# A helical minibinder against a halocyanin domain

The starting design is a 76-residue minibinder that rests two of its helices against a halocyanin domain protein from Halobacteria.

Target sequence: MRDSSRRALLAAAGTASATALAGCAGALLPGSGGDAAESSADDPVDRTGESTVEVAVGADGGFSYAPAHVRIDAGTTVRWEWTGNGGGHNVYAVDGSFESALVAEEGHTYERAFDASGTYEYVCTPHQTRGMRGSVEVVSADED

Starting binder: SKYYDKLSKKLRRKVHRRFRKILRNHAERDPEVREILEEDERNGNMEETMEKIFNWLKKNGLSEEDIKSMIMWALQ

This is the structural model for those sequences.
């Protein structure tokens, strides 16, 4: 029992829960500490296996999404949550397939379920010249 | 917007079209936005509409640089 490192895959699942435990503190929610995993469109943060993935809007000094680039399974809901930093922000798909309202207020949320595989790039239209961009890579479970 | 004032008439029309799309998401929740868009549809005075849109964006915390960024995005 003390050697839970092997069923630490449970603790890894529980670590996802422990990450959620950290998130249960509110101030330590995913994306809350500015220590969101560094990511790029070619190397997104892997969030496959999660049913809902949260993304902070207005992170890291107010002009970023955190995490900016994520990989998810088809069927996952992404929830964007505004921090209140950086002024007015939106989530605007480059291909035009989804768009949030332009909001400055802390606590606003925008959600979208992603069912079709592919990579969905988006920007904050007032802050795209500051590099405020993100992406959602949706993988099919059957492909793996 | 100083950047907007320097655009050709053709480019201003493209900006107008794209900004109307962006603001459409706010019409149900913001009576000022609703009035701006309805008046634009009735009267078609593009420059008056854009002035009102820029003022609304400033009220929502956007700087002149932020508005320029939105214009640049709209022109892509």
């Amino acid at each position: 029992m003390r050697d839970s490192s092997r069923r630490a895959l449970l603790a890894a699942a529980g670590t996802a829960s422990a990450t959620a435990l950290a998130g249960c503190a509110g101030a330590l929610l995913p994306g809350s500490g500015g220590d969101a995993a560094e990511s790029s469109a070619d190397d997104p943060v892997d969030r496959t296996g999660e049913s809902t993935v949260e993304v902070a809007v207005g992170a890291d000094g107010g002009f970023s999404y955190a995490p900016a680039h994520v990989r998810i399974d088809a069927g996952t809901t992404v929830r964007w949550e505004w921090t209140g930093n950086g002024g007015g922000h939106n989530v605007y798909a480059v291909d035009g397939s989804f768009e949030s309202a332009l909001v400055a207020e802390e606590g606003h949320t925008y959600e979208r379920a992603f069912d079709a595989s592919g990579t969905y790039e988006y920007v904050c239209t007032p802050h795209q010249t500051r590099g405020m961009r993100g992406s959602v890579e949706v993988v099919s479970a059957d492909e793996d | 917007s100083k950047y907007y004032d320097k655009l050709s008439k053709k480019l201003r029309r493209k900006v107008h079209r794209r900004f109307r799309k962006i603001l459409r998401n706010h019409a149900e929740r913001d009576p000022e936005v609703r009035e701006i868009l309805e008046e634009d549809e009735r009267n078609g005075n593009m420059e008056e509409t854009m002035e009102k849109i820029f003022n609304w964006l400033k009220k929502n915390g956007l700087s002149e640089e932020d508005i320029k960024s939105m214009i640049m995005w709209a022109l892509q």

On binder helix 2, I22 lies against target Y92, N25 hydrogen-bonds to target E99, and H26 meets target A101 and L102. Binder helix 5 sets D66, S69, M70, M72 and W73 along the target's V123–R130 stretch, while binder L62 reaches the target from a loop. However plausible they look, all structures and binding effects described here are computed, and none is measured.

## Round 1

The swaps are H26Y/G61H/W73H. H26 contacts target A101 and L102, G61 grazes target G87, and W73 covers target Y92, V123, T125 and Q128. If you make these swaps in this binder, predicted binding to the target goes down.

The variant has no reliable pose. Histidine may be too small and polar to replace tryptophan, but the three effects cannot be separated.

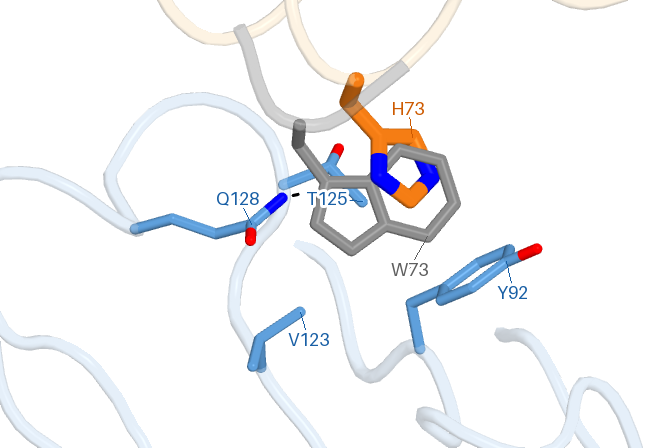
Binder W73H, with the old side chain gray, the new one orange, and target Y92, V123, T125 and Q128 blue. Dashes in these pictures mark polar contacts in a single prediction; the text counts only contacts that most of the models share.

## Round 2

K21W/M70V/M72Y also modifies the starting design. K21 skims target Y92 and E99, M70 rests on target T125 and P126, and M72 on target T129. With these swaps, the modelled complex seems far more loosely bound.

Its geometry is uncertain. Short, branched valine may lack methionine's reach, and it generally suits helices less well.

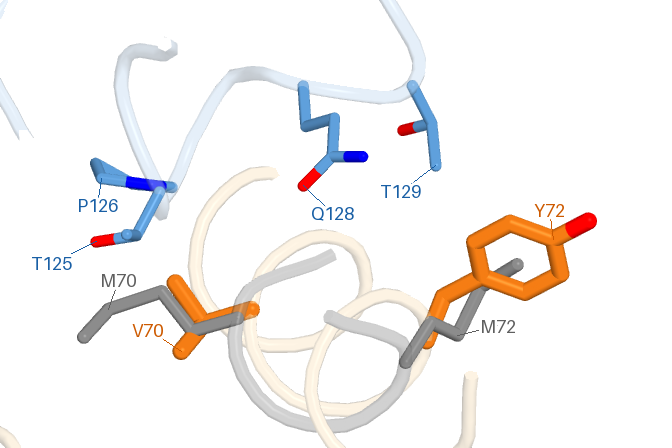
Binder M70V/M72Y beside target T125, P126, Q128 and T129.

## Round 3

I22M/N25K/N60Q replaces I22 against target Y92, N25 against target E99, and N60 at the fringe of target G88, L102 and A104. Computed for these swaps: much tighter binding to the target. All three carry forward into the best design so far.

K25 lies along target E99, S100 and A101 and hydrogen-bonds to the E99 backbone. Q60 makes a backbone-to-backbone hydrogen bond with target G88, while M22 only brushes the target. Lysine's longer reach and the new backbone pairing may both contribute.

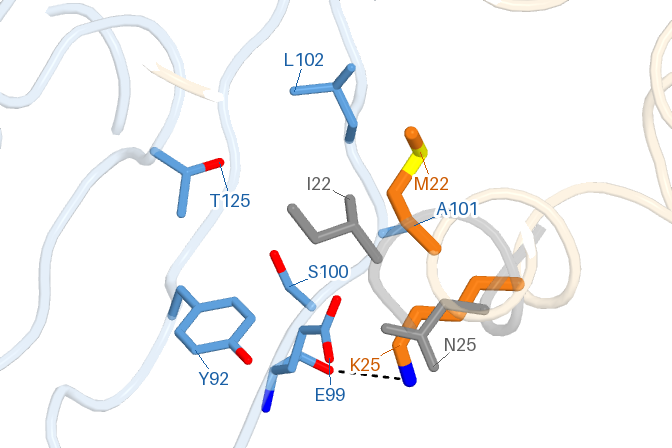
Binder I22M/N25K beside target Y92, E99, S100, A101 and L102.

## Round 4

K25H/W56K/Q60N alters K25 along target E99–A101, W56 at the edge of target L102, and Q60 at target G88. If you make these swaps, predicted binding falls sharply.

H25 touches only target E99, and neither K56 nor N60 keeps a steady contact. Reduced coverage and the lost G88 bond plausibly outweigh gains elsewhere, including a salt bridge from binder R24 to target E99.

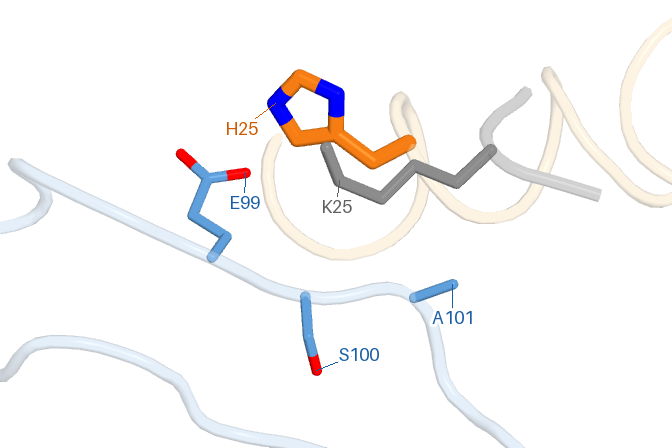
Binder K25H beside target E99, S100 and A101.

## Round 5

R29L/L57K/L62V changes R29, which grazes target V103 and H108, L57, which grazes target L102, and L62, seated on target G88 and P126. With these swaps, the modelled complex seems much more loosely bound.

No dependable pose emerges. One possibility is that valine is too short to fill leucine's place.

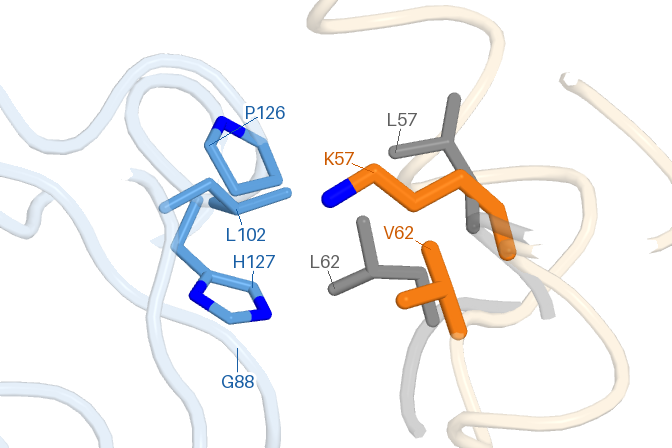
Binder L57K/L62V, overlaid on the earlier pose, near target G88, L102, P126 and H127.

## Round 6

Before W56I/L57W/M70S, W56 and L57 lightly touch target L102, and M70 covers target T125 and P126. Computed for this set: much weaker binding.

The binder shifts, and Q60 loses its bond to target G88. Neither I56 nor W57 holds a steady contact. S70 hydrogen-bonds to target T125 but packs only against P126, suggesting that a short polar side chain cannot replace a long one's packing.

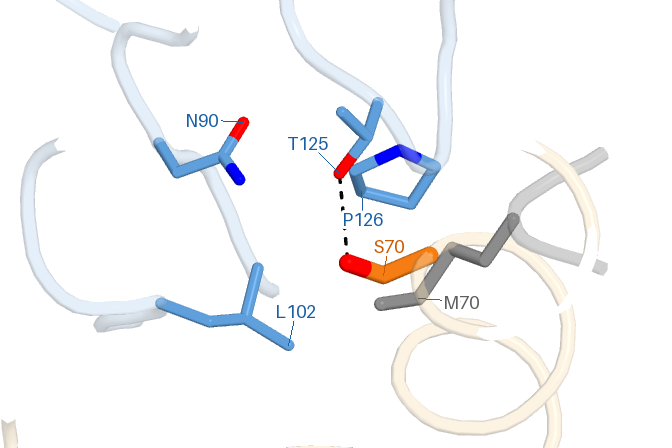
Binder M70S beside target N90, L102, T125 and P126.

## Round 7

K21M/Q60V/D66L involves K21 near target E99 and Q60 at target G88. D66 touches target P126, hydrogen-bonds to H127 and forms a salt bridge with R130. If you make these swaps, expected binding drops steeply.

The variant cannot be placed reliably. Leucine offers neither aspartate's charge nor its side-chain hydrogen bonding, a likely part of the cost.

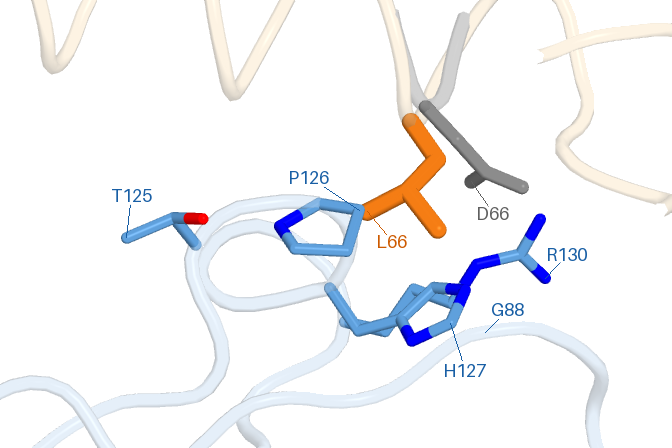
Binder D66L, overlaid on the earlier pose, near target P126, H127 and R130.

## Round 8

In R18F/D66T/W73T, the outgoing R18 has no steady partner, D66 engages target H127 and R130, and W73 spans target Y92, V94, V123, T125 and Q128. With these swaps, the predicted complex seems far looser.

There is no trustworthy pose to inspect. The threonines remove a charge and a broad aromatic face together, and either loss could matter.

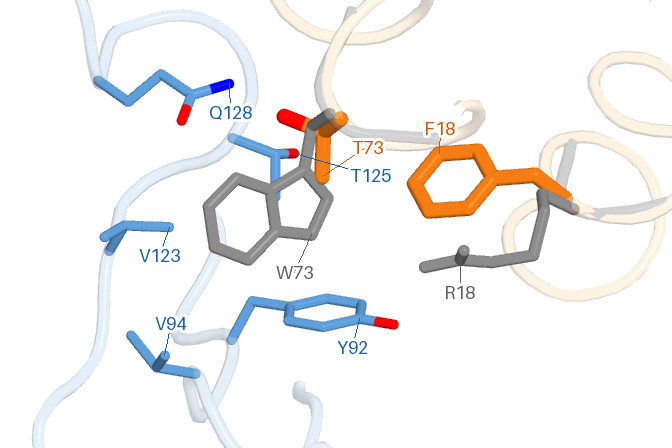
Binder R18F/W73T, overlaid on the earlier pose, near target Y92, V94, V123, T125 and Q128.

## Round 9

K21R/K25A/L62N replaces K21 near target E99, K25 along target E99–A101, and L62 on target G88 and P126. Computed for this trio: far weaker binding.

The binder sits differently, with A25 against target E105. N62 touches target F63 and hydrogen-bonds to target H127 and the G86 backbone. Losing leucine's nonpolar packing may unseat the original arrangement.

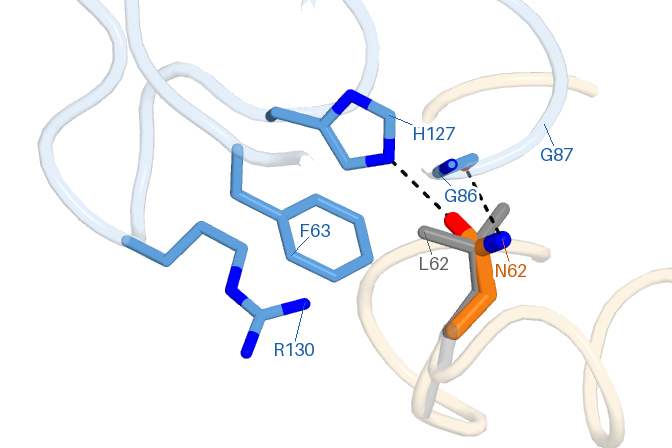
Binder L62N, with the old binder overlaid on the new pose, near target F63, G86 and H127.

## Round 10

Q60H/D66Y/S69Y changes three hydrogen-bonding residues: Q60 at target G88, D66 at target H127, and S69 at target T125 and Q128. If you make these swaps, predicted binding goes down greatly.

The pose is unresolved. Tyrosine probably crowds the space that serine occupies, and position 66 loses the charge that complements target R130.

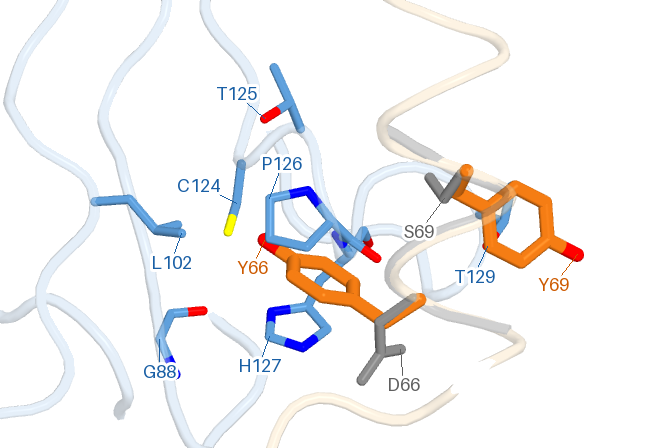
Binder D66Y/S69Y, overlaid on the earlier pose, near target T125, P126, H127 and T129.

## Round 11

H26N/R42M/M46E replaces H26, which lies against target A101 and L102, and two residues without steady target contacts. With these swaps, the modelled complex seems more tightly bound. This variant becomes the best design so far, and all three swaps carry forward.

N26 preserves histidine's packing and its hydrogen bond to the target L102 backbone, while binder W56 settles onto L102. The smaller asparagine may allow a closer fit. M42 and E46 stay off the interface but could act through the binder's fold or charge.

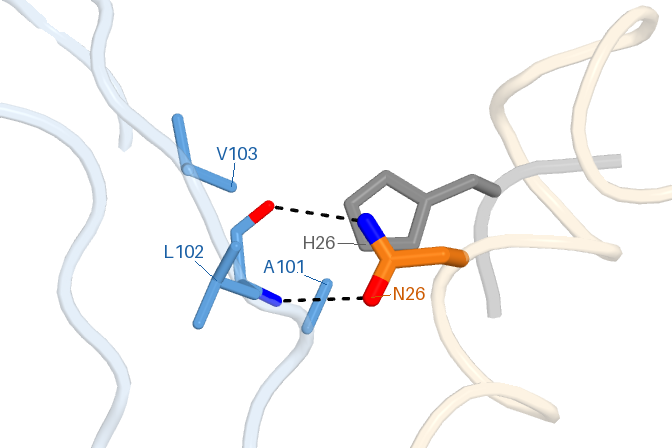
Binder H26N beside target A101, L102 and V103.

## Round 12

M22Y/E48R/W73F alters M22, now resting on target Y92 and T125, E48, which has no steady partner, and W73, spread across the patch around target Y92. Computed for these swaps: essentially unaltered binding. They are not kept.

F73 retains tryptophan's partners except target V94, so a nonpolar aromatic ring appears adequate. Y22 hydrogen-bonds to target T125 and binder R18 pairs with target E99, perhaps offsetting lost packing at target L102.

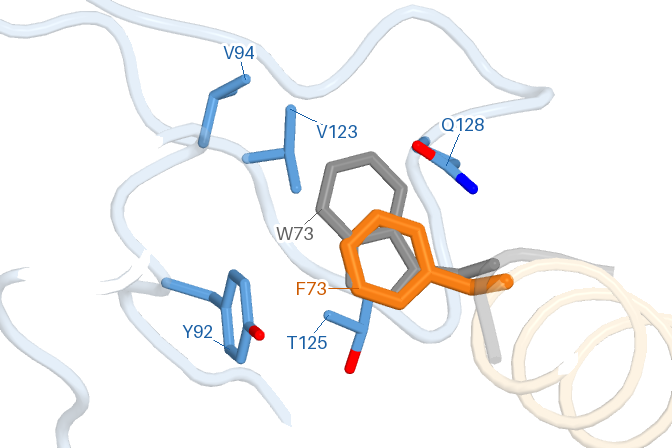
Binder W73F beside target Y92, V94, V123, T125 and Q128.

## Round 13

Before L57H/Q60F/M70L, L57 skims target L102, Q60 meets target G88 and L102, and M70 covers target T125 and P126. If you make these swaps, predicted binding declines.

F60 keeps the backbone bond, L70 keeps methionine's partners, and H57 remains peripheral. Binder K25, L62 and S69 each lose some packing, hinting at a poorer overall fit, but the contacts single out no cause.

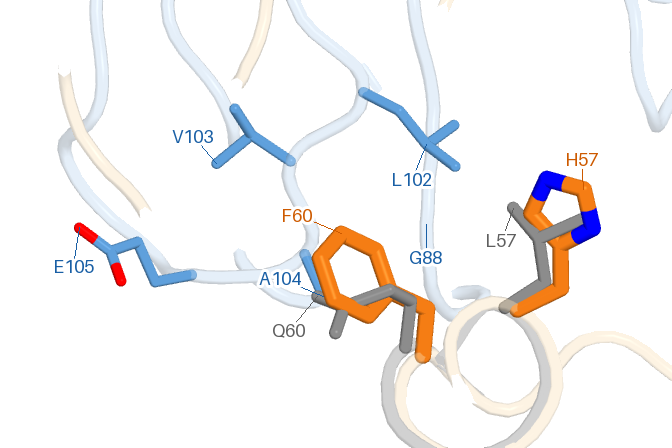
Binder L57H/Q60F beside target G88, L102 and V103.

## Round 14

L57V/L62M/S69A changes L57 near target L102, L62 on target G88 and P126, and S69, hydrogen-bonded to target T125, P126, Q128 and T129. With these swaps, the modelled complex seems about as tightly bound. The best design so far stands.

V57 stays peripheral, and M62 keeps leucine's partners while adding target L102. A69 fits against target P126 and T129, with a backbone hydrogen bond to Q128. Small size may matter more here than serine's hydroxyl, unless methionine masks a loss.

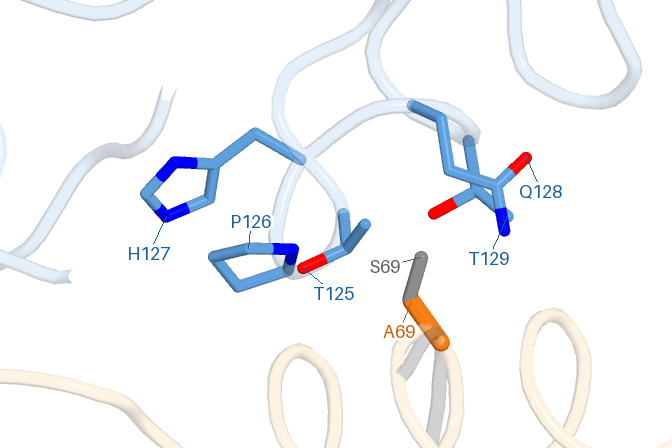
Binder S69A beside target T125 through T129.

## Round 15

N26Y/R29I/W73H replaces N26, bonded to the target L102 backbone, R29, grazing target A101, V103 and H108, and W73 on the patch around target Y92. Computed for this combination: much weaker binding.

Y26 still packs but loses the backbone bond, and I29 meets target A101. H73 hydrogen-bonds to target Q128 but gives up V94 and V123. Both the missing bond and the reduced nonpolar coverage are plausible causes.

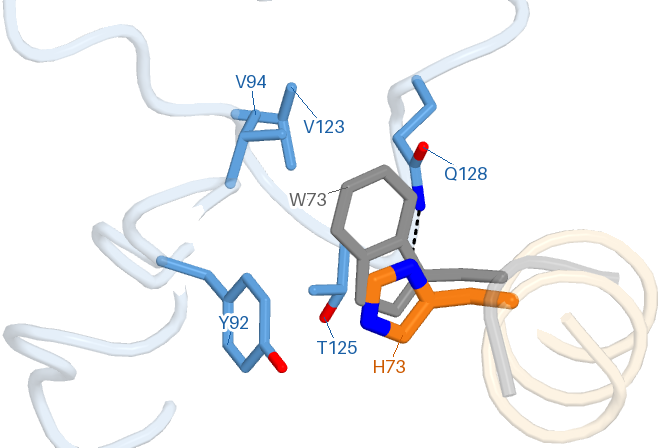
Binder W73H beside target Y92, V94, V123, T125 and Q128.

## Round 16

K25Y/R29H/L57F alters K25 along target E99–A101, R29 at the edge of target V103, and L57 at the edge of target L102. If you make these swaps, expected binding goes down.

F57 gains packing against target L102, but Y25 misses target S100 and H29 has no steady contact. Binder N26, S69 and W73 also lose interactions, so the cost may be spread across the interface.

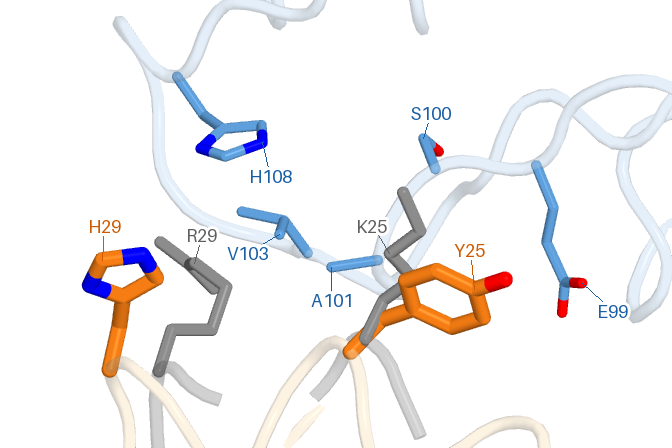
Binder K25Y/R29H beside target E99, S100, A101, V103 and H108.

## Round 17

K25A/L57K/M70Q replaces K25 on target E99–A101, L57 near target L102, and M70 on target T125 and P126. With these swaps, the predicted complex seems roughly as tight as before. They are not carried forward.

A25 touches only target E99, and K57 has no steady partner. Q70 keeps methionine's packing and hydrogen-bonds to target T125, suggesting that a similar length and shape suffice. Tolerance of K25A and L57K here casts suspicion on the L62 swaps in rounds 5 and 9, although the backgrounds differ.

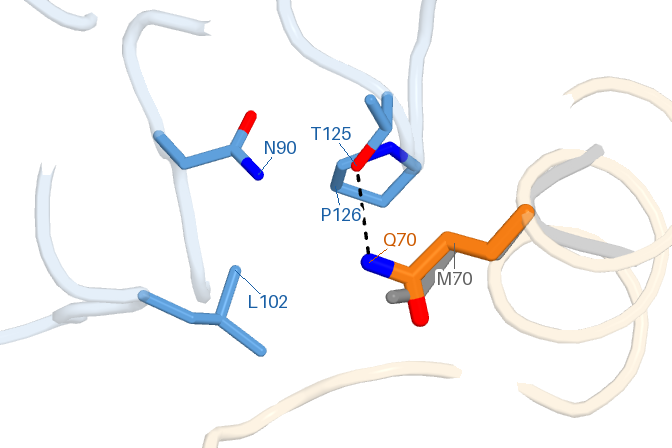
Binder M70Q beside target N90, L102, T125 and P126.

## Round 18

W56F/L62H/M70W changes W56 on target L102, L62 on target G88 and P126, and M70 on target T125 and P126. Computed for these swaps: far weaker binding.

No reliable pose results. Rigid rings at 62 and 70 may fit poorly around target P126, where flexible chains are accommodated.

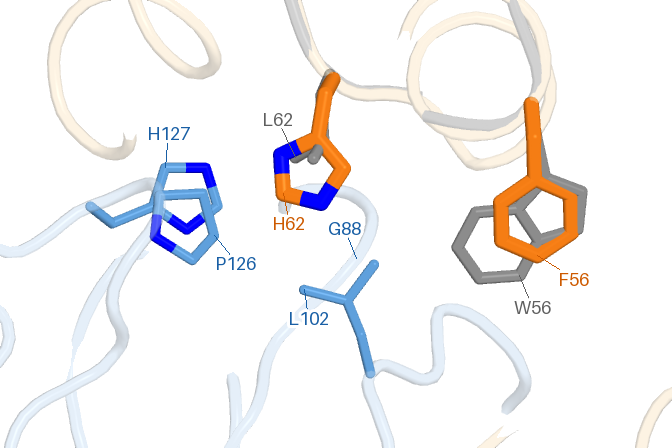
Binder W56F/L62H, overlaid on the earlier pose, near target G88, L102, P126 and H127.

## What this target wants from a binder

The best design overall comes from round 11 and carries I22M/N25K/H26N/R42M/M46E/N60Q. Its interface is confidently modelled, and its predicted binding is far better than the starting design's.

Final binder: SKYYDKLSKKLRRKVHRRFRKMLRKNAERDPEVREILEEDEMNGNEEETMEKIFNWLKKQGLSEEDIKSMIMWALQ

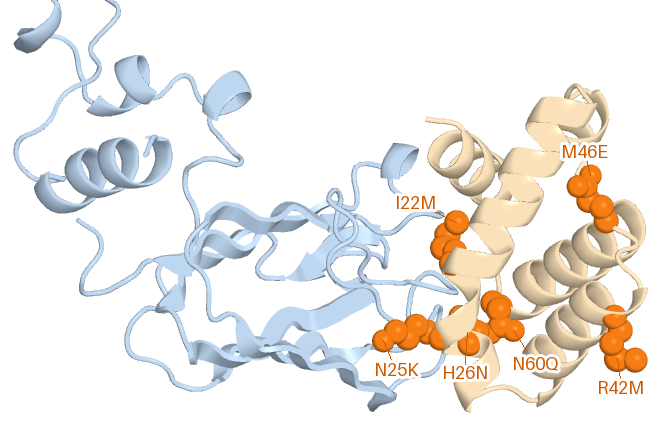
The whole final complex, with the target pale blue, the binder pale orange, and side chains that differ from the start as orange spheres.

Because the swaps come in groups, preferences at single positions remain inferences. On binder helix 5, the predictions favor aspartate at 66 for target H127 and R130, and a small serine or alanine at 69. They favor a long, flexible methionine or glutamine at 70 over target T125 and P126, and tryptophan or phenylalanine at 73 against target Y92 and V123.

Elsewhere on the binder, they favor leucine or methionine at 62, glutamine at 60 with its backbone paired to target G88, and tryptophan at 56 against target L102. Position 26 appears to suit a compact residue, such as asparagine, that hydrogen-bonds to the target L102 backbone. Binder M22 and K25 extend the interface, although tyrosine at 22 and alanine at 25 are each tolerated in one combination.

Predicted binding suffers in variants that remove the charge at 66, put a bulky ring at 69, shorten 70 or make it aromatic, use a short or polar residue at 62, or place histidine or threonine at 73.